The target is a DUF1987 domain-containing protein from Inhella, possibly a single domain of it: MNSLHIEGSVSSPSIHADAERGTLEMAGDSYPENSFELFGPLIDWIEAYFRADDKPLQLRLKLRYLNTSSVKIMMDIFDLLEDQHRSGREVGVLWLYDARNERVAELAEEFKEDCSFPFQIQALAE

The starting design is a minibinder of 94 residues: GKYVEKTINNPSDKILDVLKKLKDDDISLSEIKDAFDELEDLILEEVGLDKDDPDLEVELATEKVDPEDGHYGAVYVIDKKTDETTRYELYRYN

Folding the sequences together gives this model.
Amino acid sequence: MNSLHIEGSVSSPSIHADAERGTLEMAGDSYPENSFELFGPLIDWIEAYFRADDKPLQLRLKLRYLNTSSVKIMMDIFDLLEDQHRSGREVGVLWLYDARNERVAELAEEFKEDCSFPFQIQALAE
Amino acid sequence: GKYVEKTINNPSDKILDVLKKLKDDDISLSEIKDAFDELEDLILEEVGLDKDDPDLEVELATEKVDPEDGHYGAVYVIDKKTDETTRYELYRYN
Repeated sequence: MNSLHIEGSVSSPSIHADAERGTLEMAGDSYPENSFELFGPLIDWIEAYFRADDKPLQLRLKLRYLNTSSVKIMMDIFDLLEDQHRSGREVGVLWLYDARNERVAELAEEFKEDCSFPFQIQALAE
Repeated sequence: GKYVEKTINNPSDKILDVLKKLKDDDISLSEIKDAFDELEDLILEEVGLDKDDPDLEVELATEKVDPEDGHYGAVYVIDKKTDETTRYELYRYN
């Protein structure tokens, strides 16, 4: 199972998916022109990771801004995690945010309300 | 899988209204989910496909609007049964 690395840009997050460690890291802003193309490889990676065996997956998010299509992608990702959690797999999310960014904290709390797996939202020190 | 590009000429006002709603940064998660569900139904009906078919999905391809070129967006229709994806460009003549 290969790892996935996508470089970030001003409008798209960096993505690091490590199959050996069972971690998925995403950081930055996300307002791409085409979320389907940008995130397609990530969705494919997550599905393949879950098909390969029963190892845990932990997400570490430093996402600051998400346009509507990126929000929809994250809904889909968390649904994949929820399905795995309900089947017994260990999954979790840690969303790190700048303490001054109340809007992203509110967004993360809305996501958390719909998830039954461990979902931590933590302010970064200024 | 198979990839095809097509055009929706003069999409309904309902489709354009949903696309406009999806560009609003102030809508809630539930409103976003409802808007994507509505878009799916409207697009599938527009292209003559069964909106109740569980193997069909609609995804947003672009959020950019370019009225000078008559371009109001693009969507993907994905058929999971056939592994076929069709990209529809949405054009509205002035």

The site spans two neighboring regions of the target. One is a largely helical surface where T68, V71, M75, L107 and F111 offer nonpolar contact, with S69, K72 and E110 alongside. The other runs from Y31 through the polar E33, N34 and S35 to the aromatic F36. The starting binder meets the first mainly with helix 2 (L29, I32, K33 and F36), and the second with strands 2 and 3 and the loop at positions 61 to 64. Both chains have an F36, so the two need to be kept distinct.

All structures and binding effects described here are inferred by computation, not observed in experiments. Each round mutates the template, meaning the best design so far, and is judged against it.

## Round 1: F36Q + E63P + Y76H

Together, F36Q + E63P + Y76H are computed to be strongly unfavorable. In the template, binder F36 lies against target K72, E63 hydrogen bonds to target S69, and Y76 bonds to target N34 and E37 while touching target F36. The variant cannot be placed reliably on the target, so the loss cannot be traced to any one mutation.

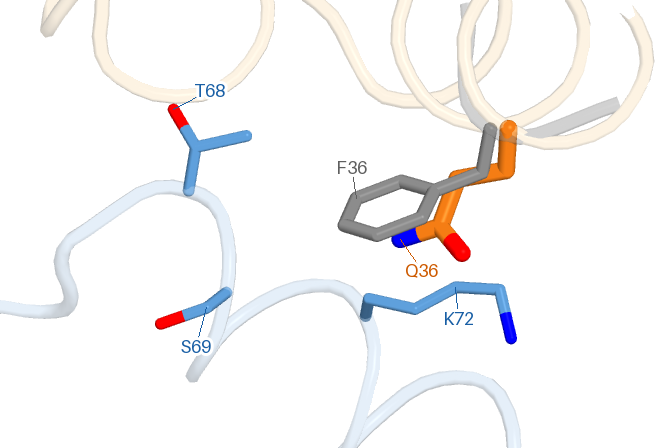
F36Q laid onto the template's pose, with the old side chain gray, the new one orange, and target T68, S69 and K72 blue. Dashes in these pictures mark polar contacts in a single prediction; only those that persist from model to model count as bonds in the text.

## Round 2: K33N + F36Q + A61H

The K33N + F36Q + A61H variant is expected to be a much weaker binder. It replaces the side chains that meet target M75 and K72, and enlarges a loop residue whose backbone bonds to target N34. Again no dependable complex emerges. F36Q is common to both rounds, which casts suspicion on it without isolating its effect.

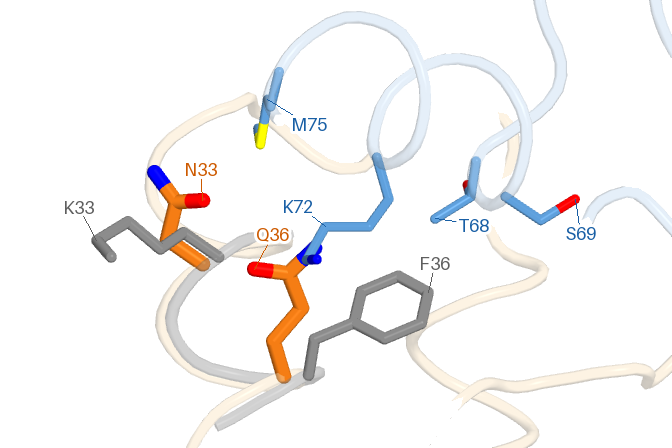
F36Q and K33N laid onto the template's pose, with target T68, S69, K72 and M75.

## Round 3: D26I

D26I is computed to be unfavorable. Binder D26 forms a salt bridge with target R103, whereas the uncharged isoleucine only grazes it. Polar contacts from binder A61, E63 and K64 also disappear, so the cost may extend beyond the lost charge pair.

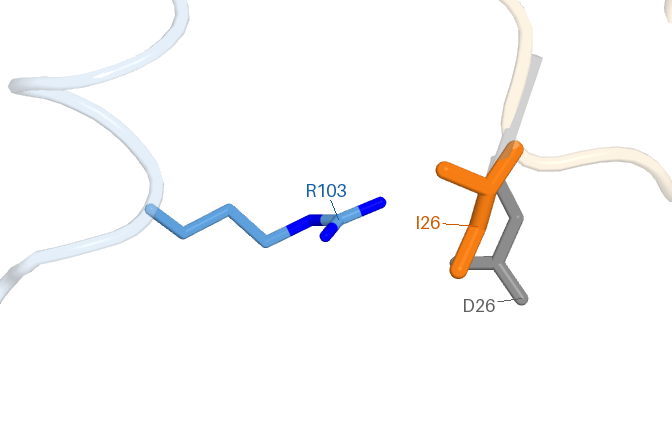
D26I beside target R103.

## Round 4: K64S

K64S leaves predicted binding about the same, and the template stands. Serine gives up the lysine's salt bridge to target E33, while binder E63 gains a backbone hydrogen bond to that residue. Either the new bond compensates, or the salt bridge contributes little.

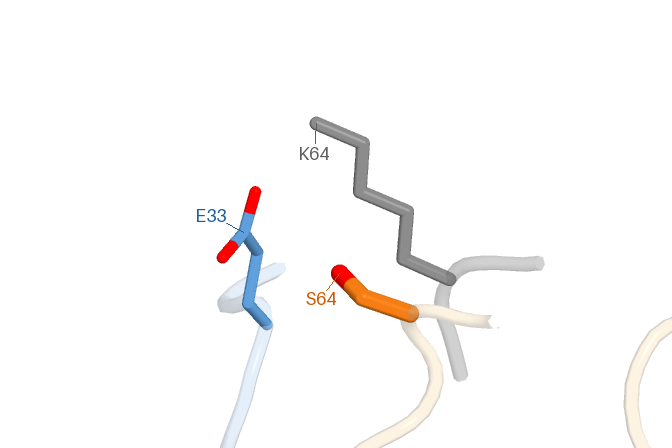
K64S beside target E33.

## Round 5: F36L

With F36L, the design is expected to be a weaker binder. Leucine still rests against target K72, but contacts rearrange elsewhere: binder K33 gains a salt bridge to target D114, while binder D25 and Y76 lose hydrogen bonds to target Y65 and E37. The broad, flat ring may seat helix 2 better than a smaller, branched side chain.

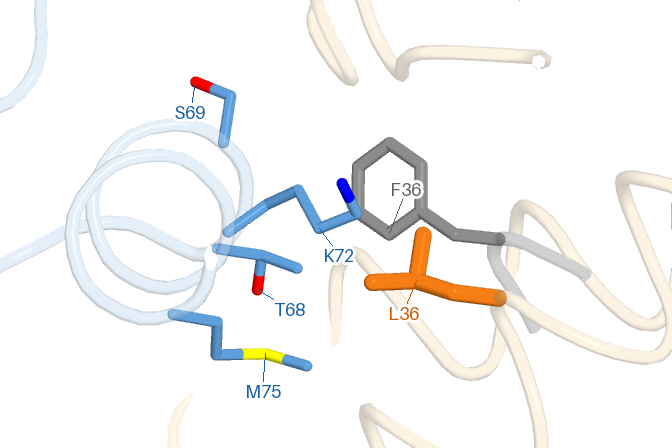
Binder F36L with target T68, S69, K72 and M75.

## Round 6: Y76L

The computed effect of Y76L is unfavorable. Leucine keeps the nonpolar contact with target F36 but cannot make the tyrosine's hydrogen bonds to target N34 and E37. Binder E57 also ends up near target D76, a like charge. This mixed surface seems to suit a side chain that can both pack and hydrogen bond.

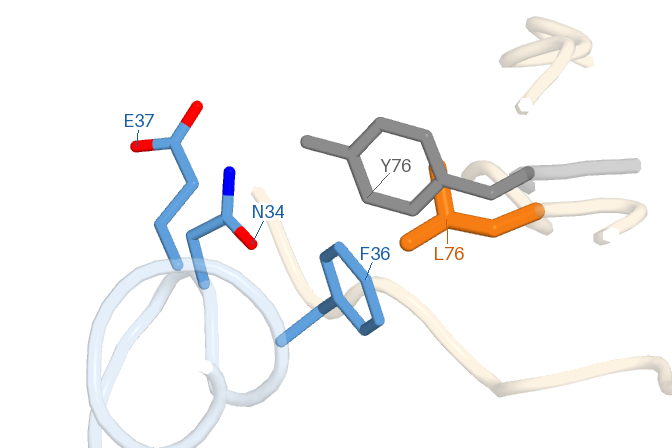
Y76L with target N34, F36 and E37.

## Round 7: T62R

T62R is computed to be roughly neutral and is not kept. Threonine bonds to the backbone of target E33; arginine makes a backbone-to-backbone bond there and leans against target Y31. The binder shifts, gaining hydrogen bonds from E59 to target S35 and from Y76 to target E33, but losing contacts with target Y65, T68 and M75. Gains and losses apparently balance.

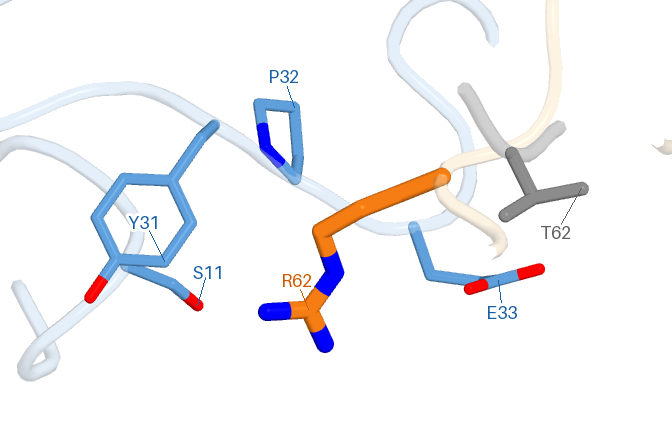
T62R with target S11, Y31, P32 and E33, the old binder laid onto the new pose.

## Round 8: L29M + E57Q + T62N

L29M + E57Q + T62N is expected to give a stronger binder, and this variant becomes the template. The flexible methionine retains the leucine's packing against target M75, E110 and F111, exchanges L107 for V71, and loses a backbone bond to E110. Q57 meets target F36, where glutamate had no lasting contact. N62 lies against target E33 and hydrogen bonds to the backbones of both Y31 and E33.

The binder also shifts, bringing its F36 against target S69 and its E59 into a hydrogen bond with target S35. Any of the three mutations could contribute to the gain.

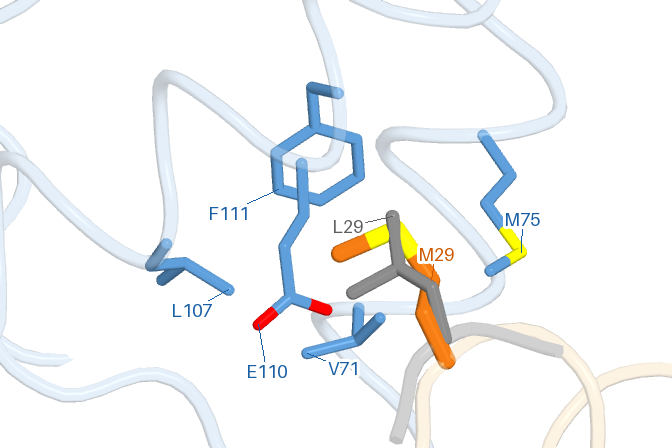
L29M among target V71, M75, L107, E110 and F111.

## Round 9: K33E

Reversing a charge with K33E is computed to be unfavorable. Glutamate makes fuller contact with target M75 than the lysine now does, so packing does not explain the result. Repulsion from nearby acidic target residues is possible, although no such contact is seen.

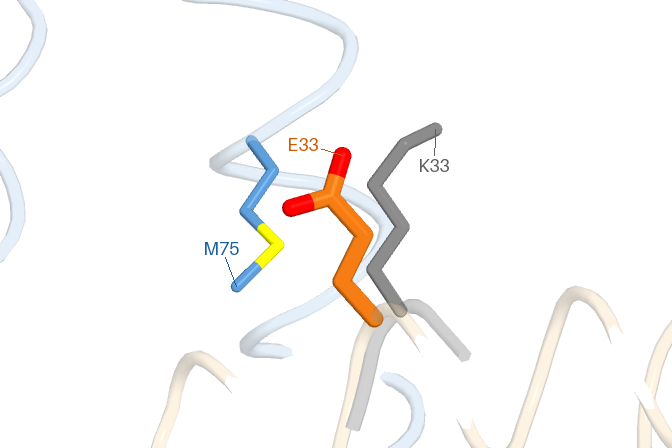
Binder K33E beside target M75.

## Round 10: H71Y

H71Y is computed to be favorable and joins the template. Neither histidine nor tyrosine at this strand 3 position keeps contact with the target. The interface therefore offers no explanation, though an effect on the binder's own fold is plausible.

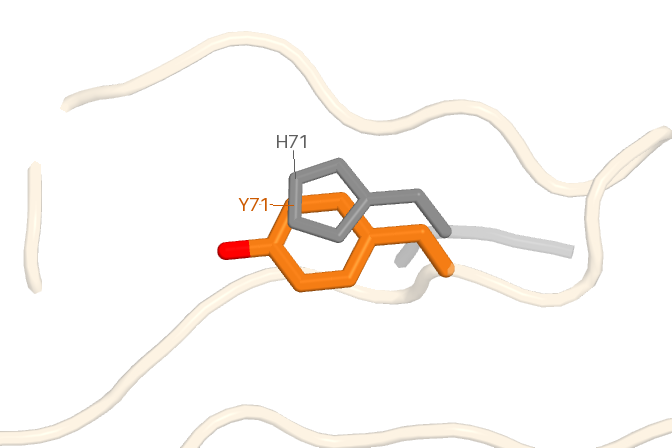
H71Y, with no target residue close enough to draw.

## Round 11: A61R

A much weaker binder is expected from A61R. The alanine only brushes target E33, and although arginine could in principle pair with that acid, the variant finds no reliable placement. The loop may have too little room for so long a side chain.

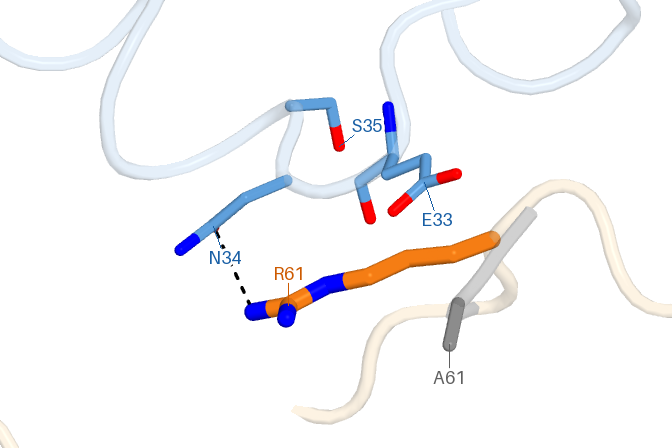
A61R with target E33, N34 and S35.

## Round 12: L19I

The L19I variant is expected to be a stronger binder and becomes the template. Position 19, in helix 1, has no sustained target contact before or after. Moving the branch point of the side chain may adjust packing within the binder, but the contacts leave the cause open.

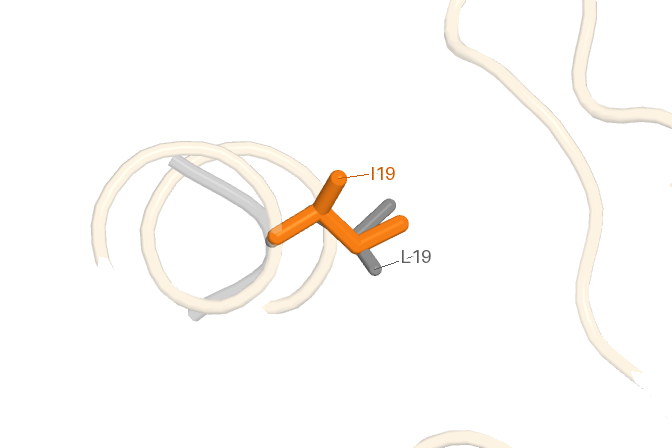
L19I, with no target residue within drawing range.

## Round 13: N62H + Y76L + K80A

In combination, N62H + Y76L + K80A are computed to be highly unfavorable. Histidine still touches target E33 but loses the asparagine's backbone-directed hydrogen bonds. Leucine contacts target F36 in place of the tyrosine's bond to E33 and its packing against E33 and N34. Position 80 stays off the interface, and binder Q57 and E59 lose contacts with target F36 and S35, respectively. Y76L alone was unfavorable on an earlier template, so it probably bears part of the cost.

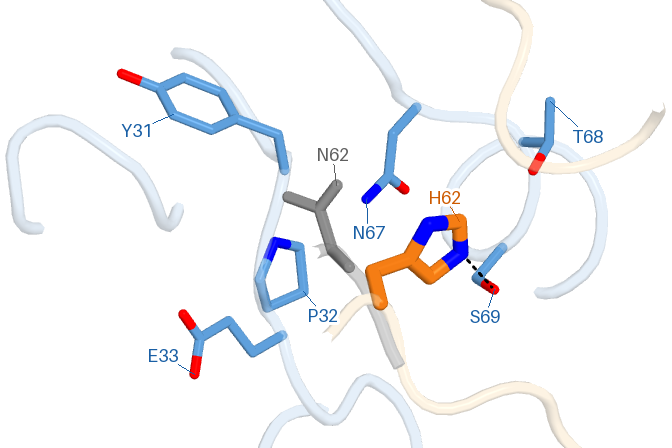
N62H with target Y31, P32, E33, N67, T68 and S69.

## Round 14: E59P

E59P is expected to yield a far weaker binder. The glutamate hydrogen bonds to target S35 and lies against target F36; proline preserves only the latter contact. The binder shifts, and its Y76 lets go of target E33. Proline lacks a backbone NH and may also distort strand 2.

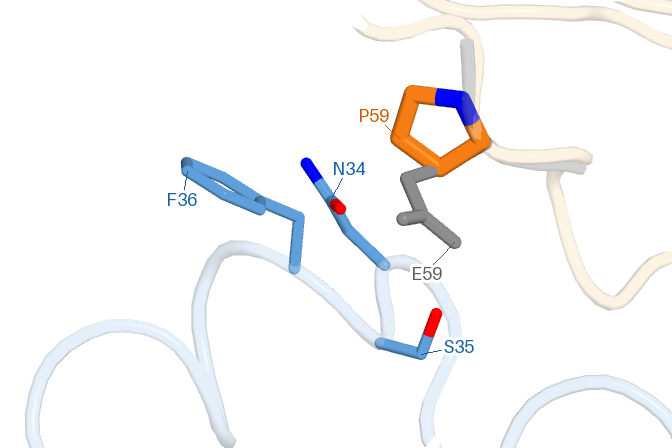
E59P with target N34, S35 and F36.

## Round 15: L22R + F36L + L60P

For L22R + F36L + L60P, the computed effect is strongly unfavorable. In the template, the backbone of binder L22 bonds to target T68, binder F36 covers target T68, S69 and K72, and L60 makes only glancing contacts. The variant has no trustworthy bound structure. F36L was already unfavorable alone, and a new charge in helix 1 or a proline in strand 2 could add to the damage.

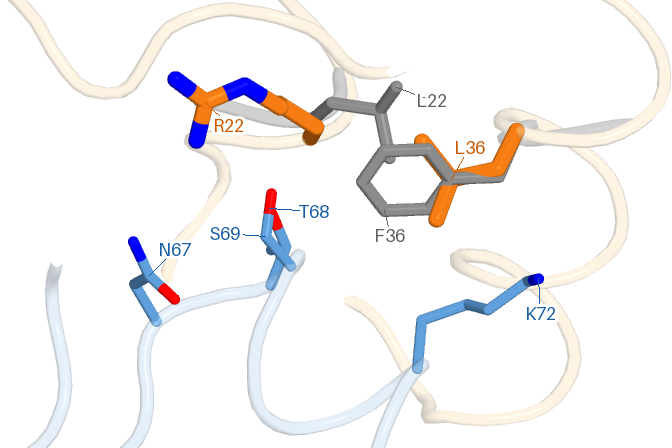
F36L and L22R laid onto the template's pose, with target N67, T68, S69 and K72.

## Round 16: E59R

E59R is computed to be very unfavorable. Arginine forms a salt bridge with target D76, but it also approaches the positive target K72 and abandons the glutamate's contacts with S35 and F36. Binder Y76 moves from target E33 to target F36. The new charge pair apparently cannot repay these changes.

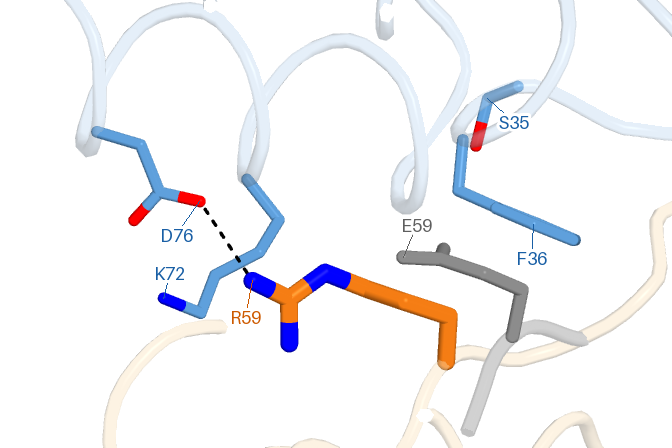
E59R with target S35, F36, K72 and D76.

## Round 17: E59Q

The conservative E59Q is expected to be a weaker binder, by less than the proline or arginine variants. Glutamine retains the hydrogen bond to target S35 but not the packing against target F36, and binder Y76 no longer rests on target E33. Across all three replacements, keeping the S35 bond seems to limit the loss, while glutamate's charge or precise fit may supply something more.

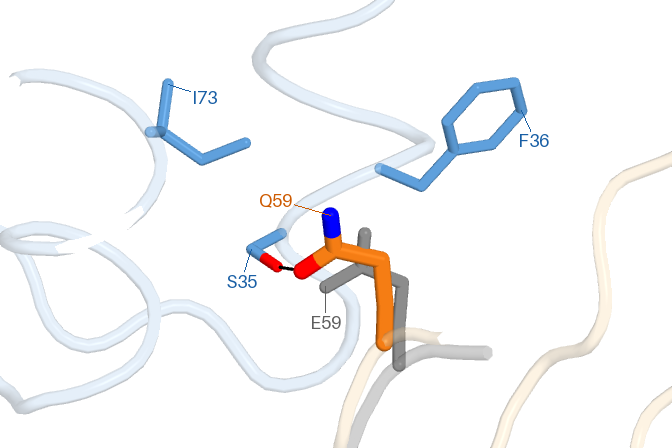
E59Q with target S35, F36 and I73.

## Round 18: P11M + Q57E + N62D

P11M + Q57E + N62D makes little computed difference and is not adopted. Position 11 remains away from the target, while E57 and D62 keep only faint contact with target F36 and E33. Binder E59 loses its bond to target S35, but binder A61 and E63 gain backbone bonds to target N34 and E33. The loop seems able to compensate with another arrangement, so neither Q57 nor N62 appears indispensable.

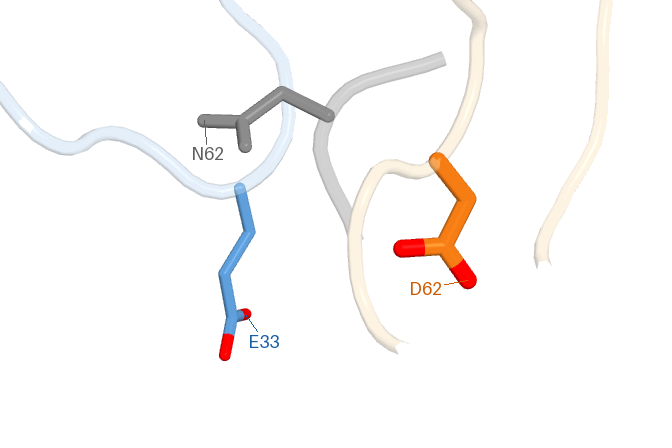
N62D beside target E33, the old binder laid onto the new pose.

## What the target wants

The best design is the template from round 12, carrying L19I + L29M + E57Q + T62N + H71Y: GKYVEKTINNPSDKILDVIKKLKDDDISMSEIKDAFDELEDLILEEVGLDKDDPDLQVELANEKVDPEDGYYGAVYVIDKKTDETTRYELYRYN

It is expected to be a much stronger binder than the starting design, and its interface is modelled with confidence.

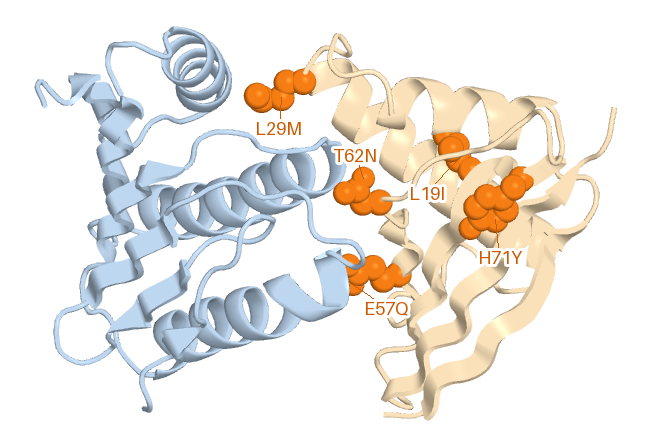
The final complex, with the target pale blue, the binder pale orange, and side chains that differ from the start as orange spheres.

On the target's helical surface, the predictions favor nonpolar side chains from binder helix 2. M29 covers target V71, M75, E110 and F111, and I32 meets target T68 and V71. Position 36, against target T68, S69 and K72, does better with phenylalanine than with leucine. Nearby, the binder's L22 backbone and D25 hydrogen bond to target T68 and Y65.

Around target residues 31 to 36, the predictions favor packing combined with hydrogen bonding. Binder Q57, E59 and I78 gather around target F36, and glutamate, which also bonds to target S35, is the best residue tried at 59. Target E33 is engaged by binder Y76, N62 and a salt bridge from R87. Position 76 prefers tyrosine to leucine, whereas 62 is more tolerant and the starting design can spare K64.

The predictions argue against proline or arginine at binder position 59, arginine at 61, glutamate at 33, and replacing D26 with isoleucine. They also favor I19 and Y71, so positions that make no lasting contact with the target deserve attention too.